Our starting design is an 85-residue minibinder that lays its second and third helices against glutathione reductase from Veillonella.

The target reads: MENLYKELRSFFANDMDLNDLFDSEAIIWIDWREYDEDVVNYFNDMMAEPIDIQTVSNGKPYGDDIVLKKGDKELQIPYGDEQDRDVTIKYFNDFVQPDYEVRWFAESLGNDTLGFTVLSVSEWAKLDDEFGADTVRYYFEPIDFESDMFNLGMDEVFALLALRENSEGVNTQFSTQLDWIRIINKEKTLAEQKEYGQIDLKQYMVAKKELQQIKDEFIATHGEME

The binder starts as: MSEEEVEEIIQDLTEEFDDFLEALAQADLDEAEKQERIQMMMNYLMDKLDDELFAAGDFDRKKRHRIKRKLFEAMRELLYDYMER

Backbone model:
Amino acid sequence: MENLYKELRSFFANDMDLNDLFDSEAIIWIDWREYDEDVVNYFNDMMAEPIDIQTVSNGKPYGDDIVLKKGDKELQIPYGDEQDRDVTIKYFNDFVQPDYEVRWFAESLGNDTLGFTVLSVSEWAKLDDEFGADTVRYYFEPIDFESDMFNLGMDEVFALLALRENSEGVNTQFSTQLDWIRIINKEKTLAEQKEYGQIDLKQYMVAKKELQQIKDEFIATHGEME
Amino acid sequence: MSEEEVEEIIQDLTEEFDDFLEALAQADLDEAEKQERIQMMMNYLMDKLDDELFAAGDFDRKKRHRIKRKLFEAMRELLYDYMER
């Protein structure tokens, strides 16, 4: 049985390049043909102590909710009106902590196939200690309930790819890069709405002032990007 | 499925995307409409590739992601060129 931690360590130690990592067993690849029950089982295969899974009818068009179980701990994943892969992953990740953590492989950023890795929390901590948390998290983004992965828009994906390609010597975390892209996209959308007459000058000025405050706070915290 | 057959399929789909972008450049659509059409077309071509791989019996996820990534990067390069016009 391969040691996923050892493979990731080899990548961060420069004993393996990015193409080797893409081909490694350390990354679980998930695409549109997967059932979310199968996604959970793929993550279980990366854990020495897997969790139990079952499904229950929910009376909605998509049919069933997933229930995660370990000992006395139980969670029916709270989907909305439709099943949502990001929701499945987020709640799985929350459910298995503090023993395990799922991170998404940010270099997999693309259309419908993304990469993920599950390690124990202590294994992630060892990587962070040895190579620096910023370096590790640049490639393996922590997941929280605000994360967007499969739910990113294509325009956001391309903007993020461009930003990451132009970021020399700065390991800014993916979620921070996404926040910046969204601020810039809102500025662009607002300007277009004004230009094409979808909003009037008063509406534009109010929205722009509010957005500029958000942007100024971002720059004060993180600096200007690009 | 051989690597030659994969490369031929990717080339065919990439050419289809290039033709789509040429047609989109001539369309009387606003920027939001164009972005929506681009996203739909990329999803369509990725699904088409995935169907070819599935029909050929290529169920190895490591192989599938590499092949799909090749198409995605080819389309991304074309899209960058389109956006610089």

Helix 2 runs from the target's M154 to its R33. Helix 3 offers basic side chains to the target's acidic D23, E25, D31 and D112, then covers its hydrophobic F158 and L161. Nothing here has been measured: structures and binding effects alike are computed.

We begin with H65Y/F72D in helix 3. H65 rests on target F22, W29 and T113, and F72 on target G110, F158 and L161. The pair is predicted to weaken binding greatly. No reliable pose emerges; a carboxylate on a hydrophobic patch is a plausible cost, though the tyrosine may contribute.

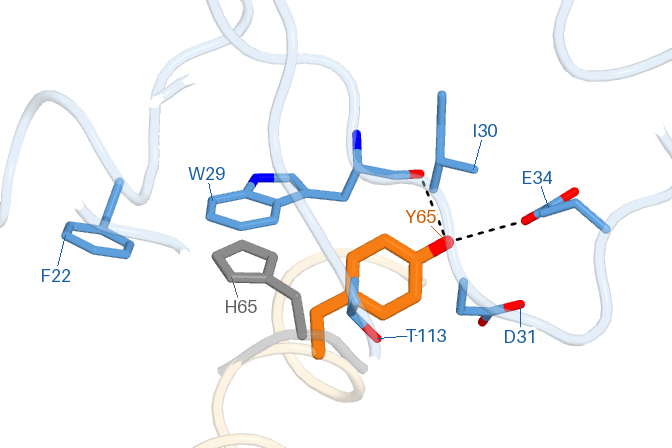
H65Y, old side chain gray and new orange, with target F22, W29 and T113 in blue. These views use one predicted model apiece and draw its polar contacts as dashes; only those that persist from model to model count as bonds in the text.

In D50Q/R64H/K68R/L79I, the original residues touch, respectively, target W32 and R33; D31; D31, D112 and T113; and F158. This binder should bind less avidly than the current lead, still our starting design. It shifts and loses both salt bridges to target D31, while R68 nears the target's positive R33, suggesting poorer charge matching.

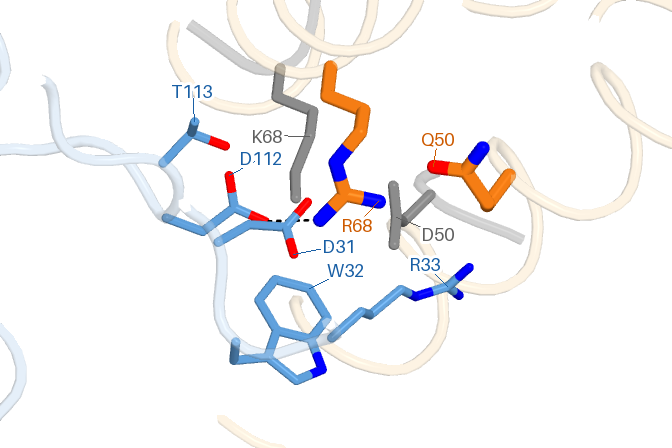
K68R and D50Q with target D31, R33 and D112.

Now D30M/Q35L/D50N/H65Q. Binder D30 and Q35 have no steady partners, D50 pairs with target R33, and H65 lies on target F22, W29 and T113. The variant behaves as an improved binder in the prediction and becomes the current lead. M30, in a loop, settles against target E192, Y196 and Q198. N50 hydrogen-bonds to target D112 and removes a negative charge near target D31, while Q65 lets go of target F22. The loop contact and charge relief could both help.

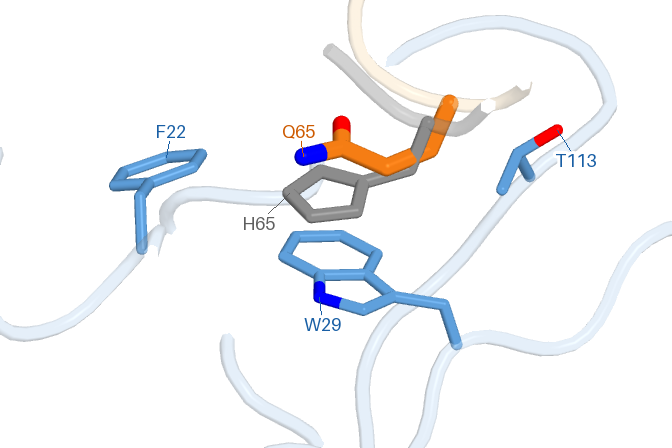
H65Q with target F22, W29 and T113.

M30R/D47Y/R61D/R66L alters that loop contact, D47's backbone hydrogen bond to target R33, R61's hydrogen bonds to target W29 and Y42, and R66's salt bridge to target D23. One would expect it to bind far more weakly than the current lead. It cannot be placed confidently; reversing charge at position 61, beside an acidic surface, is one suspect.

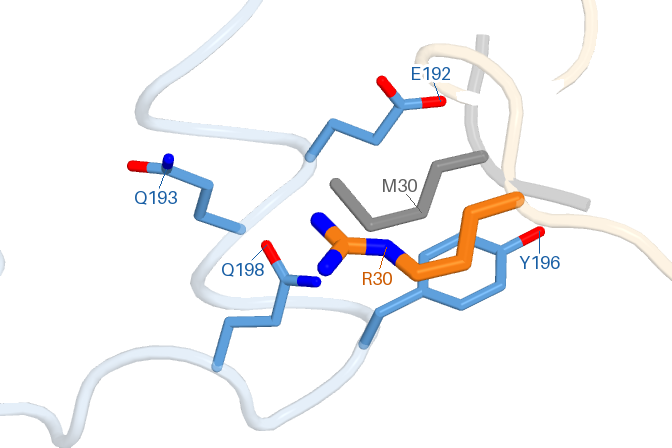
M30R laid onto the earlier pose, with target E192, Y196 and Q198.

M46R/D47S/R61E/L79E replaces residues touching target D112, R33, Y42 and F158, respectively. Together they sharply weaken predicted binding, leaving no dependable pose. Glutamate probably suits neither the acidic surroundings of position 61 nor the aromatic ring facing position 79.

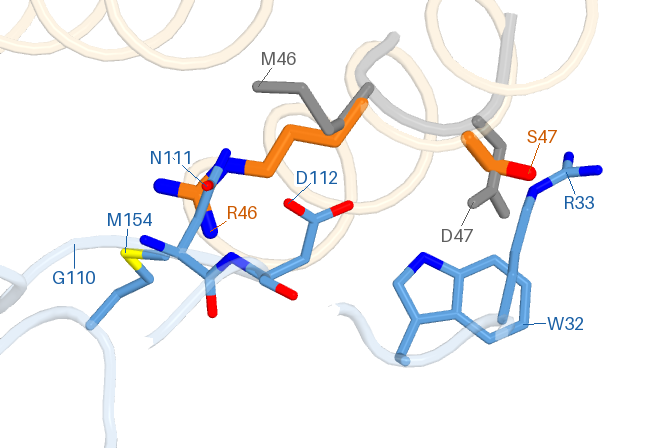
M46R and D47S laid onto the earlier pose, with target R33 and D112.

M30F/R61Y/Q65S/F72L changes the loop's contact with target Y196 and helix 3's contacts with target Y42, W29 and F158. This binder should bind far less avidly than the current lead. Its placement is uncertain, so contacts cannot tell us which replacement is responsible.

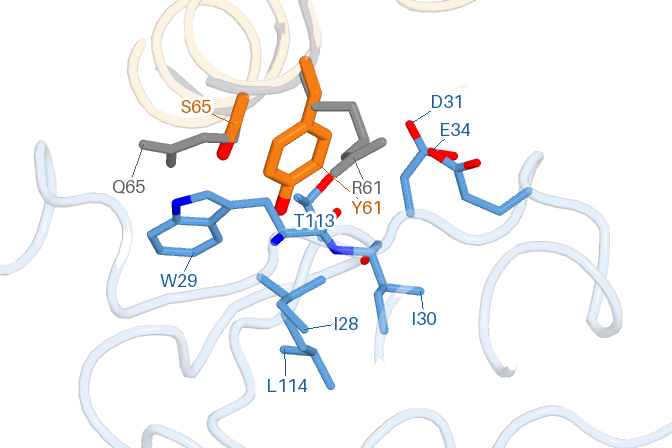
R61Y and Q65S laid onto the earlier pose, with target W29, E34 and T113.

Consider E31I/R61L/R69H/R76T. Binder E31 meets target E192, R61 meets target Y42, R69 rests on target F22, and R76 spans target F158, L161 and E165. The variant is modelled as a severely compromised binder. It finds no convincing pose, perhaps because three arginines vanish opposite a largely acidic surface.

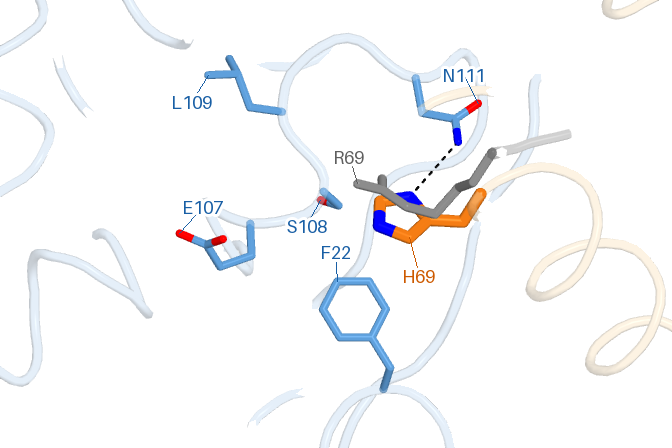
R69H with target F22, E107 and N111.

R61K/R64K exchanges two arginines: R61, bonded to target Y42 and the W29 backbone, and R64, paired with target E34. One would expect weaker binding than the current lead's. K61 keeps target W29 and picks up E34 but loses Y42, while K64 has no steady partner. Charge alone seems insufficient; arginine's reach and multiple hydrogen-bond donors may matter.

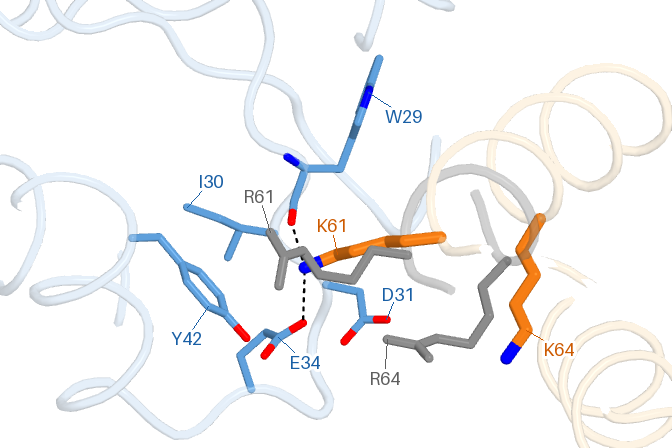
R61K and R64K with target W29, E34 and Y42.

In N50G/Q65H/F72L/L79F, N50 contacts target R33 and D112, Q65 target W29 and T113, and both F72 and L79 target F158. The combination has essentially no effect on predicted binding, so the current lead stays. G50 gives up the bond to target D112, but H65 hydrogen-bonds to target N111 and T113, and L72 and F79 still cover target F158. Gains and losses may cancel.

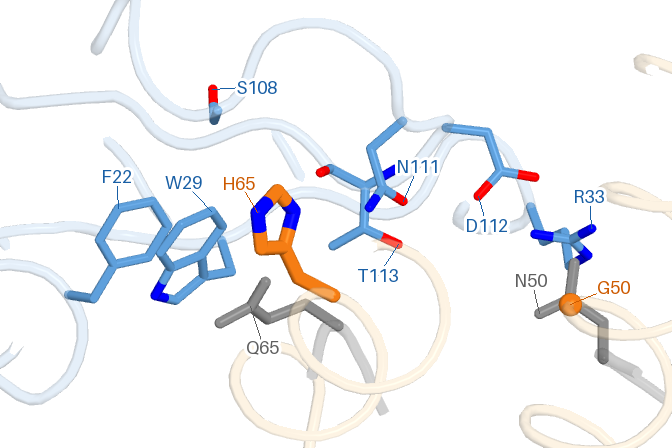
Q65H and N50G with target W29, R33, N111 and T113.

L29A/E31D/Q39L/D47S replaces residues that, in order, graze target Y196, bond to E192, rest on M154 and bond to R33. This binder should bind less avidly than the current lead. L39 keeps its contact, but binder positions 30 to 32 all release target E192, so a loosened loop region is the likely cost.

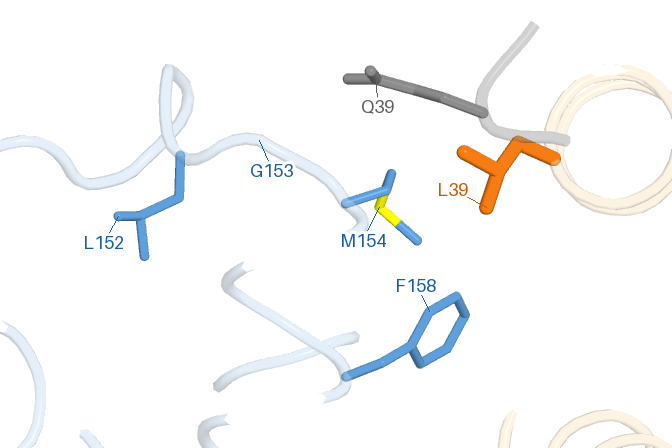
Q39L with target M154 and F158.

Take E31N/K68R. E31 has a backbone hydrogen bond to target E192, while K68 bridges target D31 and D112 and bonds to T113. The variant behaves as a compromised binder in the prediction. N31 keeps its bond, but the binder shifts, and R68 loses target D112 and T113 while approaching R33. Lysine's smaller head group may fit this site better.

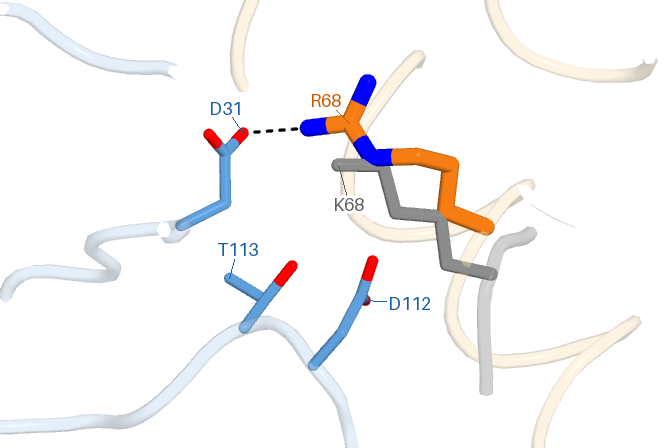
K68R with target D31, D112 and T113.

In K62N/R64F/F72Q/R76S, K62 and R64 pair with target E25 and E34, while F72 and R76 cover target F158 and L161. One would expect much weaker binding than the current lead's. The binder moves, N62 and F64 lack steady partners, Q72 touches only target N111, and S76 brushes target G110. Lost salt bridges and lost hydrophobic cover probably both count.

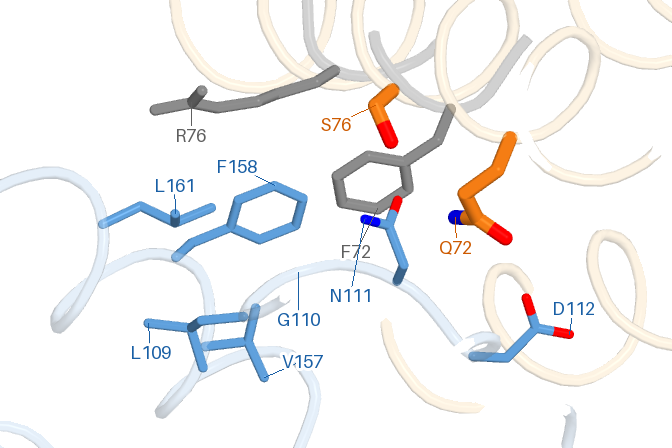
F72Q and R76S with target N111, F158 and L161.

F54W/R61Y/R64M/R69Y replaces partners of target R33, Y42, E34 and F22, respectively. It greatly weakens predicted binding. Y61 holds target W29 but not Y42, W54 and M64 disengage, and Y69 merely grazes target E107. Bulk apparently cannot substitute for the original interactions.

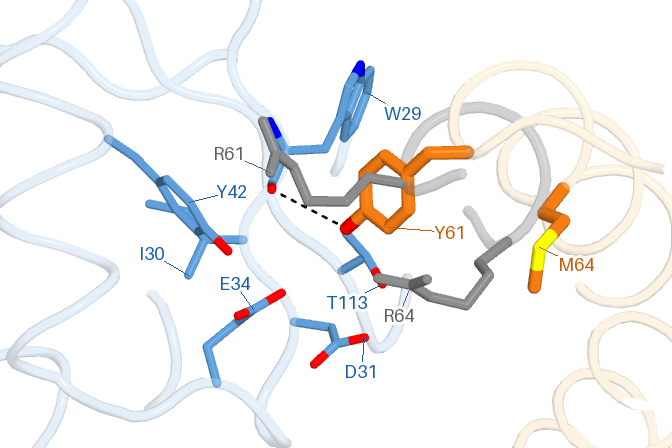
R61Y and R64M with target W29, E34 and Y42.

In L35A/Q39L/K68R/R69E, L35 skims target D155, Q39 meets target M154, K68 bridges target D31 and D112, and R69 lies on target F22. This binder should bind far less avidly than the current lead. Without a trustworthy pose, we can only suspect the added acid on helix 3 and the larger side chain at 68.

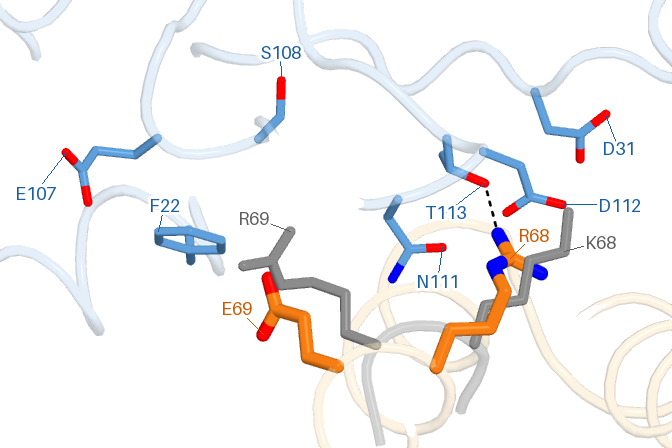
K68R and R69E with target F22, D31 and D112.

L29I/R61V/R69Y/L79M changes residues beside target Y196, Y42, F22 and F158, respectively. The variant is modelled as a compromised binder. I29, Y69 and M79 keep comparable contacts, but V61 cannot maintain the hydrogen bonds to target W29 and Y42, making it the likeliest cause.

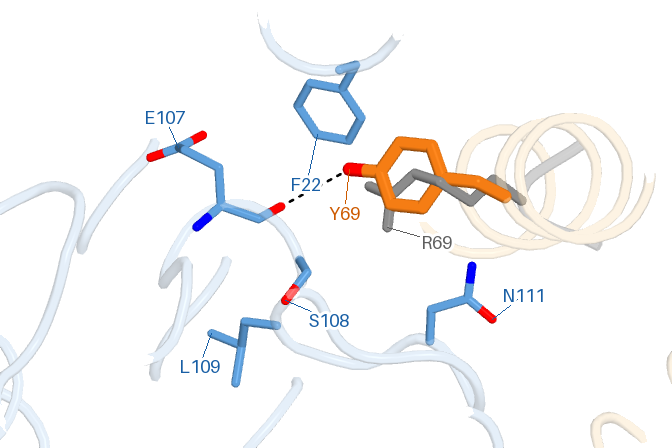
R69Y with target F22 and N111.

Now E31R/L79G. E31 makes its backbone bond to target E192 with the two negative charges close together, and L79 rests on target F158. One would expect this variant to bind far more tightly, and it becomes the current lead. R31 keeps the bond without the acid pairing, although it sits near the target's positive K188. G79 hardly reaches target F158, and the binder resettles, with L35 against target D155, Q39 bonded to target N111 and R61 paired with target E34. Charge relief, room to shift, or both could explain the gain.

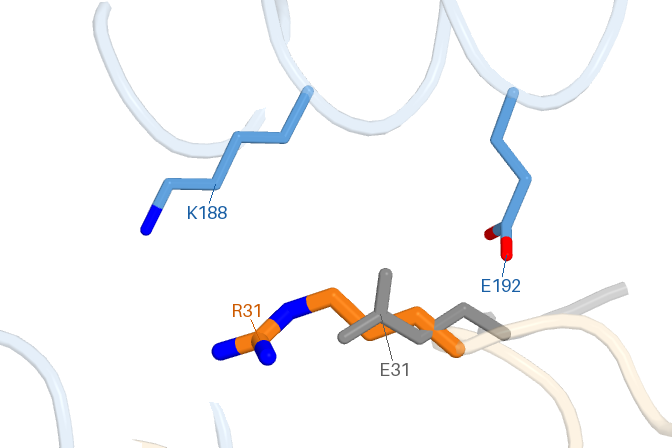
E31R with target K188 and E192.

K62L/K68E replaces lysines paired with target E25 and D31. It greatly weakens predicted binding relative to the current lead. L62 has no steady partner, and E68 faces the target's negative D31 and D112, so repulsion probably compounds the lost salt bridges.

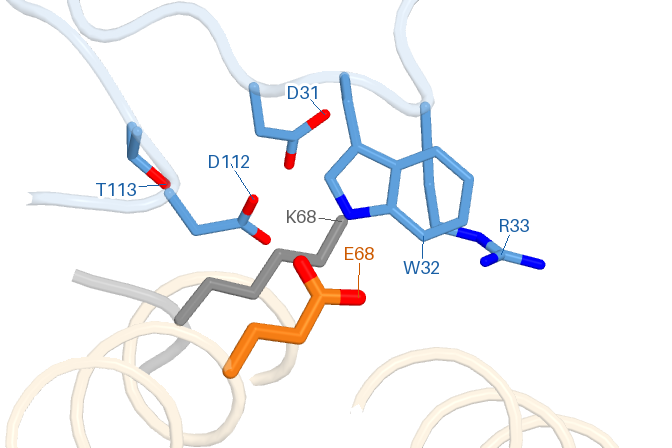
K68E with target D31, R33 and D112.

The best design overall carries D30M/E31R/Q35L/D50N/H65Q/L79G and is predicted to bind far better than the start, with a confidently modelled interface.

Its sequence is: MSEEEVEEIIQDLTEEFDDFLEALAQADLMRAEKLERIQMMMNYLMDKLNDELFAAGDFDRKKRQRIKRKLFEAMRELGYDYMER

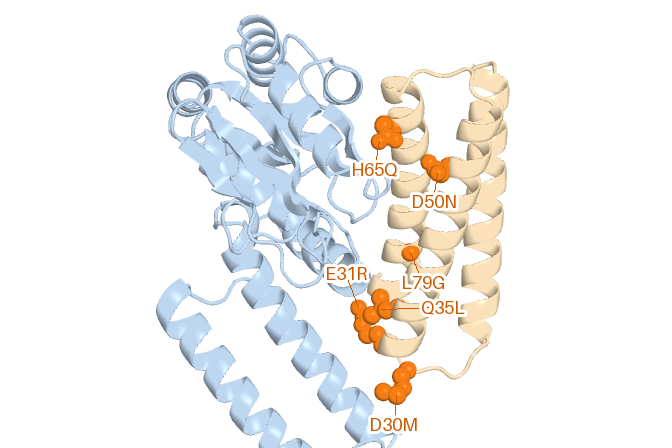
The final complex, target pale blue and binder pale orange, with side chains that differ from the start as orange spheres.

So what does this target want? Since replacements always come in groups, each position's role is an inference. The predictions favor a basic helix 3: arginine at 61 for target W29, E34 and Y42, lysines at 62 and 68 for target E25 and D31, and arginine at 69 for target F22 and D23. They favor hydrophobic cover over target M154, F158 and L161, supplied in the final pose by binder L35, M42, F72, Y80 and M83, along with R76's long side chain. Near target E192 and Y196, they favor methionine at binder position 30 and arginine at 31. Neutral polar residues suit positions 50 and 65, and 79 can be as small as glycine.

The predictions disfavor acids at binder positions 61, 68, 69 and 72, polar residues at 72, and short side chains at 76. Even designs that exchange lysine and arginine at 61 or 68 fare worse, suggesting that this target reads shape as well as charge.